A Helical Minibinder for a Pyrroline-5-Carboxylate Reductase Domain Protein

The starting design was a 64-residue minibinder that laid two helices against its target, a pyrroline-5-carboxylate reductase catalytic N-terminal domain-containing protein. All structures and binding outcomes described here were computed, and none was measured at the bench.

Target sequence: MPLRPSQSSLPDVEYARIGIIGCGRLGSAIARLAVGAGMVAVVSNRRGRSTLQDFARELGDLAVAASVTEAAQEEIVVLAVPWSQLAVALLEVPDWDGRIVIDATNPDMPTAALPDFLARNSSEIVSHLVPGARLVKAFNTLPPQSLLMPPEAATGRRVIFFSGDHARAKAVIGRMIAHLGLAGIDLGRLSEGGRLQQFPSGALVGLNLISIGPSTVF

Starting design: SAKAIYQEFQDLADILQDKVHEGIITHRNMKRKLRSYAEAFKALAPEYADDIDALTNEVVAKYD

Folding the sequences together gives this model.
Amino acid sequence: MPLRPSQSSLPDVEYARIGIIGCGRLGSAIARLAVGAGMVAVVSNRRGRSTLQDFARELGDLAVAASVTEAAQEEIVVLAVPWSQLAVALLEVPDWDGRIVIDATNPDMPTAALPDFLARNSSEIVSHLVPGARLVKAFNTLPPQSLLMPPEAATGRRVIFFSGDHARAKAVIGRMIAHLGLAGIDLGRLSEGGRLQQFPSGALVGLNLISIGPSTVF
Amino acid sequence: SAKAIYQEFQDLADILQDKVHEGIITHRNMKRKLRSYAEAFKALAPEYADDIDALTNEVVAKYD
């Protein structure tokens, strides 16, 4: 019996809805987490909404199967397609008009194929693929199944690291992460914090932490 | 390879132009997208930066 956030807590209007582009293991895990927290999840992939109708039905009334361009119109959008497929997947969305984009992707090509300065932050490339967006790097450091696992009983919340250059967007995402029952840690700017999140060698990649609250014992 | 990255940019520029002809995106939005994509691909393949800029300028000029 999985532990879930309290159903008496409705999401704030600023994160009541989330668009999801890509519905593989990570995208579907994020959709389940969002729906479980009372958010509307607008899920999409490149194959079309018909391929996601059964998944949306499984999740219930808060899940909507949609086109990529429809999901991209939400105020918060998660990118969960393979990193190398982002350029094609986002081609028809020419401007993001200040919307918040969560880059949950990791490079799916050898780092030797990237210039050294980009091997340290794959989200720099992503920022150019989403012109006009307020980009936040988040949800990329843990296996998707870890997002759905409850923390150990009577302990705290699983830690989710995030970084980005847009303070107000990060504030919204931090509150959303808390609403999902997770403990968000803002790592600062994309160039600095994003390096710590950077697959495969960033210090925080694969680090599965549980926040149990503040300690006064040092 | 850098050459393969440049070839992907060429293909995407062609697809964007097809989307304009299909009425899916406007000329303005195609140009904006292509210029933004050019920055991503120049970062991925710096030895093709001049070629990427030349192609971008050529395509933009067709729709003026």

On the binder's first helix, L12, I15 and L16 gathered around target L91, and K19 formed a salt bridge with target E92. On the second, N29 rested on target P94 and R32 paired with target D95. Binder K33, S36 and Y37 hydrogen-bonded to the target's backbone, while E39, A40, F41 and L44 covered target A87, I125 and H128. Each round tested one swap against the best design so far, the parent sequence.

In round 1, the predicted change in binding for L16F was a large decrease. Leucine had sat against target L91, whereas the phenylalanine variant could not be placed reliably. The ring may have been hard to fit among these neighbors.

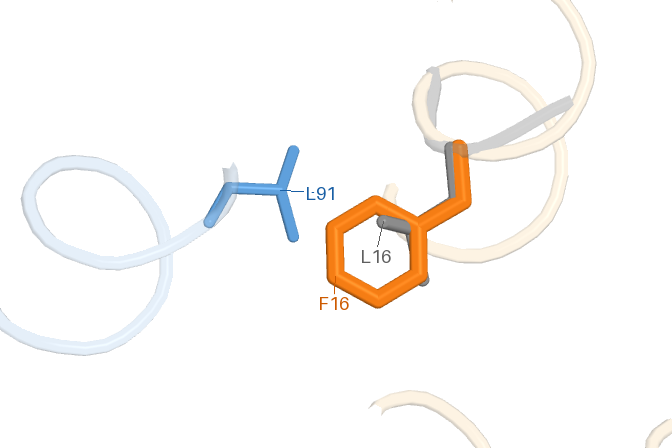
L16F laid onto the parent's pose beside target L91, with the old side chain gray, the new one orange and the target's residues blue. In every panel, a dashed line is a polar contact in that particular model; only those that persist from model to model count as bonds in the text.

Once L16Y was in the sequence, in round 2, predicted affinity was far lower. Again, no dependable arrangement replaced the leucine contact with target L91. The similar results for two aromatic residues suggested a problem with the ring in this setting, more than with tyrosine's hydroxyl.

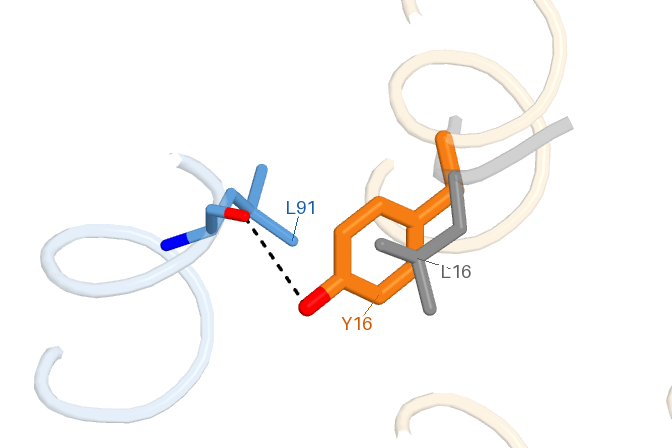
L16Y beside target L91.

The R32K swap of round 3 was about neutral for predicted binding. Lysine kept the positive charge and, like arginine, lay against target D95 in a salt bridge. The parent sequence retained R32.

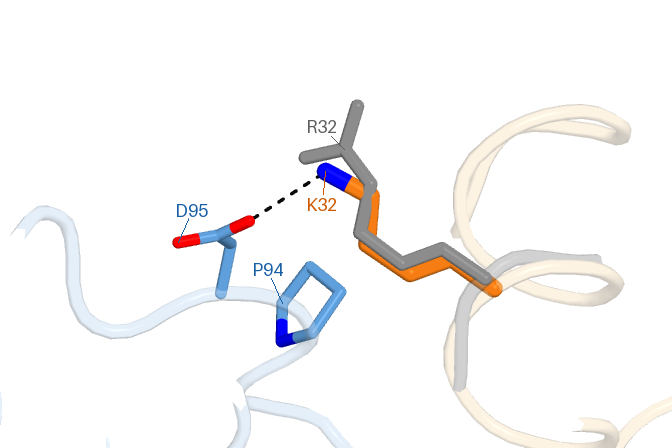
R32K with target P94 and D95.

Round 4 modeled I25L, which appeared to enhance binding. In the loop between the binder's helices, isoleucine had only grazed target E92, but leucine settled against both E92 and P94. Moving the branch point farther from the backbone probably improved the fit, although binder S36 lost its hydrogen bond to the backbone of target H128. This variant became the parent sequence.

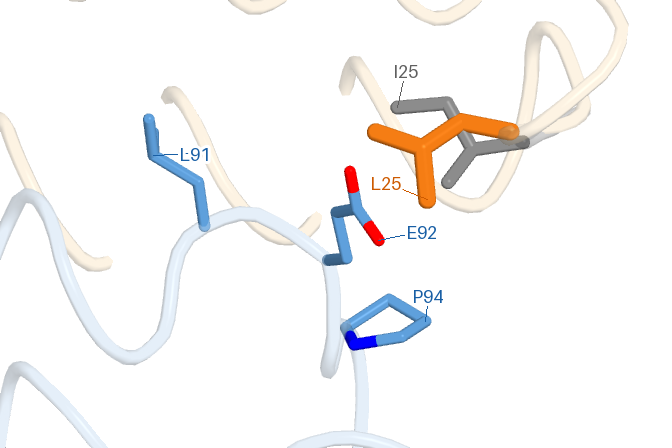
I25L with target L91, E92 and P94.

In round 5, the predicted grip of the L16F variant, now carrying L25, loosened sharply. Leucine's contact with target L91 gave way to an uncertain placement of the binder, so the altered loop had apparently done nothing to accommodate the ring.

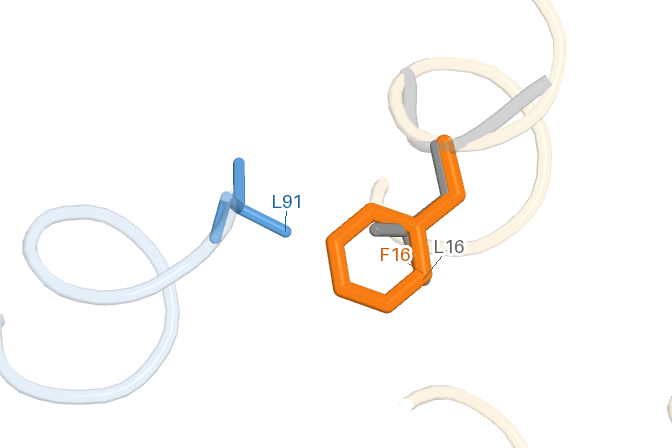
L16F laid onto the parent's pose near target L91.

When A40S was made in round 6, predicted binding went down steeply. This second-helix alanine had only brushed target I125, H128 and L129, and the serine variant had no well-defined bound position. A hydroxyl in this largely nonpolar spot may have given up water without finding a hydrogen-bond partner.

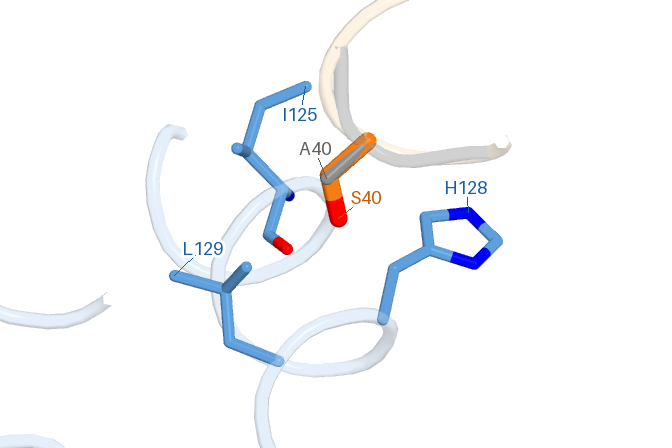
A40S laid onto the parent's pose with target I125, H128 and L129.

For K19N, in round 7, the computed effect was a large loss of binding. Lysine had lain along target E92 and paired with its charge, while the variant could not be docked with confidence. Shorter and uncharged, asparagine could not supply that salt bridge, a likely reason for the loss.

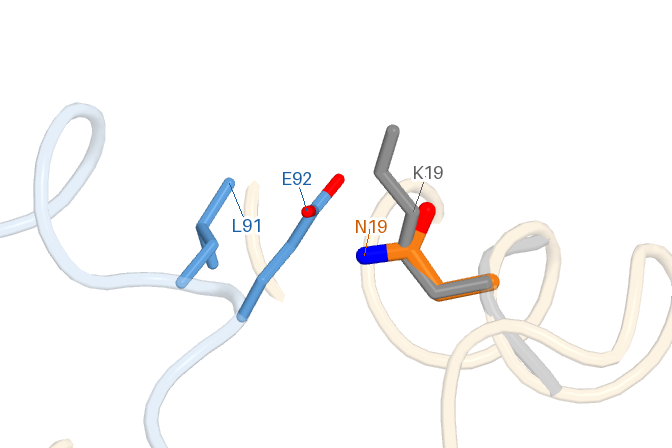
K19N laid onto the parent's pose with target L91 and E92.

With A40G in place in round 8, expected affinity was much lower. Alanine's light contacts with target I125, H128 and L129 gave way to an unreliable complex. Glycine removed the methyl group and may also have destabilized the helix. Serine, too, favors helices less than alanine does, so the two results could have shared a cause.

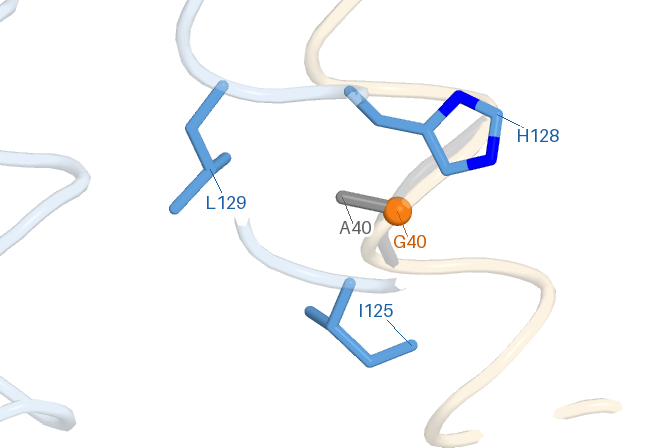
A40G laid onto the parent's pose with target I125, H128 and L129.

The A43E swap of round 9 proved roughly neutral for modeled binding. Alanine, on the second helix, had scarcely reached target R120 and I125. Glutamate formed a salt bridge with R120, leaned on I125 and hydrogen-bonded to target H128. The cost of desolvating and ordering a charged side chain may have offset these gains, and the swap was not kept.

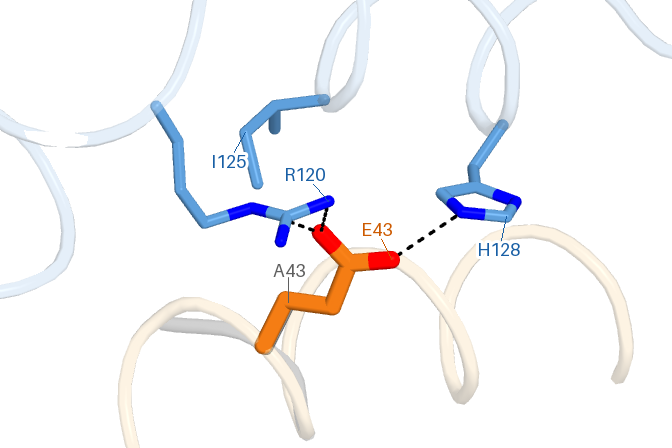
A43E with target R120, I125 and H128.

Round 10 modeled S36I, which appeared to impair binding severely. Serine had nestled against target P131, but with isoleucine no trustworthy complex emerged. A branched, nonpolar side chain probably did not fit so near the target's backbone.

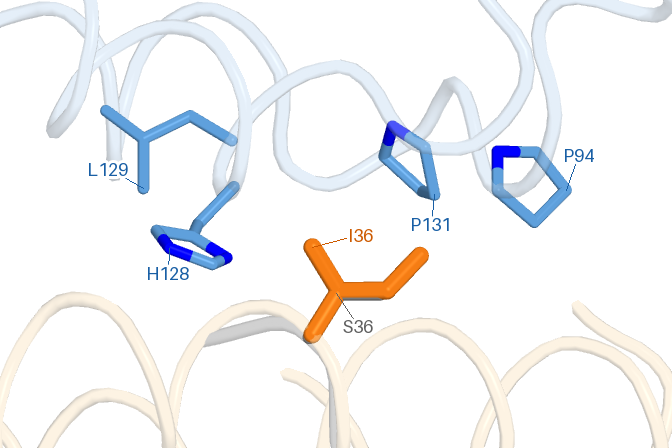
S36I laid onto the parent's pose with target P94, H128, L129 and P131.

In round 11, the modeled grip of the S36F variant loosened greatly. Where serine had met target P131, phenylalanine left the binder's placement in doubt. Together with S36I, this suggested little tolerance for hydrophobic bulk here.

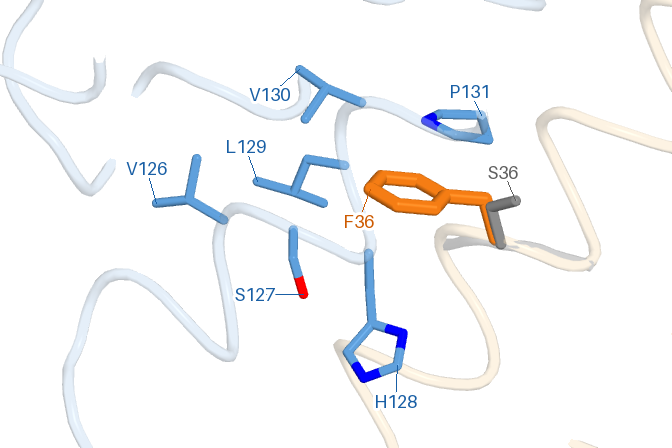
S36F laid onto the parent's pose along target V126 through P131.

Making N29W in round 12 sent predicted binding far down. Asparagine had rested on target P94, and the variant found no convincing seat. Although tryptophan often stacks well on proline, it may have been too large for this site.

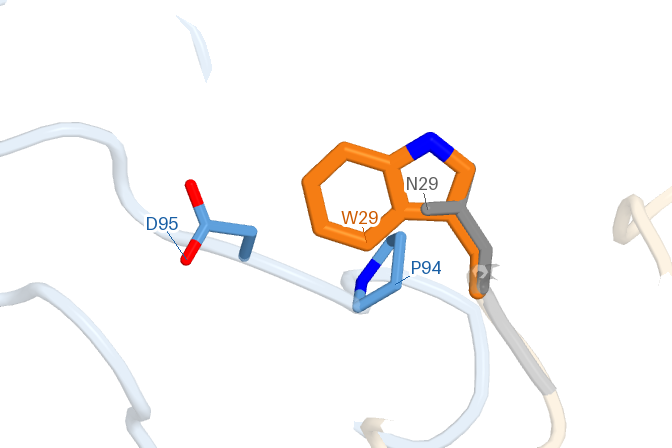
N29W laid onto the parent's pose with target P94 and D95.

For K33Y, in round 13, the predicted change was a large decrease in binding. Lysine had hydrogen-bonded to the backbone of target L90, V93 and L129 and touched L91, whereas the tyrosine variant had no reliable orientation. A rigid ring with one hydroxyl presumably could not replace a flexible chain presenting an ammonium group to several carbonyls. The parent sequence still carried only I25L.

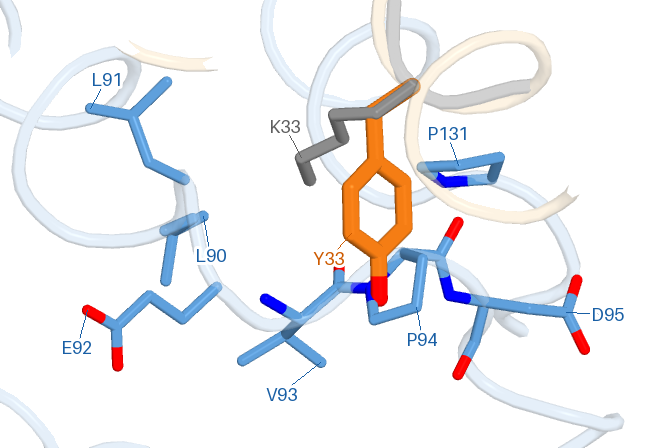
K33Y laid onto the parent's pose with target L90 through D95 and P131.

Once I15K was in the sequence, in round 14, predicted affinity was far higher. Lysine lay against target L91 as isoleucine had, and binder L12 gained a contact with target A87. These modest differences did not explain the size of the gain. Possibly lysine's carbon chain preserved the packing while its charged tip suited a partly exposed position. I15K joined I25L in the parent sequence.

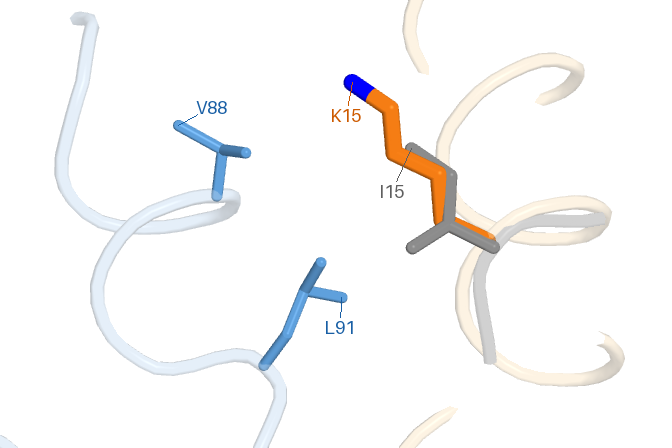
I15K with target V88 and L91.

In round 15, the L16F swap helped predicted binding. Phenylalanine took over leucine's contact with target L91. Meanwhile, binder R32 lost its packing against target D95 but kept the salt bridge, and binder K33 lost its contact with target L91 and its hydrogen bond to L129, so the contacts alone did not account for the improvement. This variant differed from that of round 5 only by I15K, suggesting that a flexible neighbor accommodated the ring where branched isoleucine had not. The swap was kept.

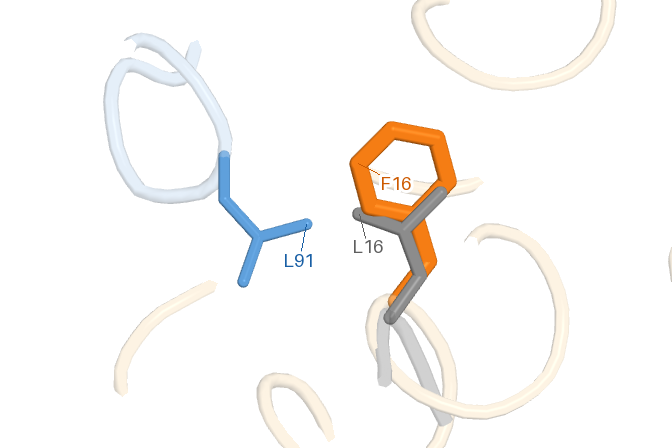
L16F next to target L91.

The best design overall was I15K+L16F+I25L, which had a confidently modeled interface and was predicted to bind far better than the start.

Final design: SAKAIYQEFQDLADKFQDKVHEGILTHRNMKRKLRSYAEAFKALAPEYADDIDALTNEVVAKYD

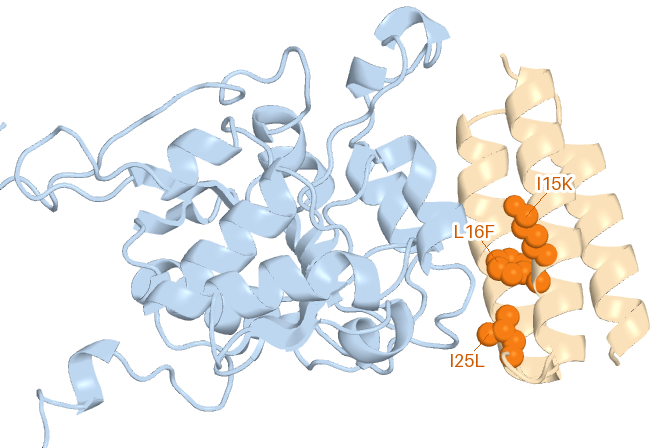
The whole final complex, with the target pale blue, the binder pale orange and the side chains that differ from the start as orange spheres.

The predictions favored a binder that covered target L91 with lysine at position 15 and phenylalanine at 16, and reached target P94 with leucine at 25. They favored K19 for its salt bridge to target E92, K33 for hydrogen bonds to the target's backbone, and small residues at 36 and 40, namely serine and alanine. Either arginine or lysine served at 32, opposite target D95. Binder L12, Y37, F41 and L44 supplied nonpolar contact around target W83, A87, V88, I125 and L129, though none was varied.

The predictions argued against an aromatic residue at 16 while isoleucine occupied 15, and against asparagine at 19, tryptophan at 29, tyrosine at 33, hydrophobic bulk at 36, and serine or glycine at 40. Extra polar contacts from glutamate at 43 brought no clear predicted benefit.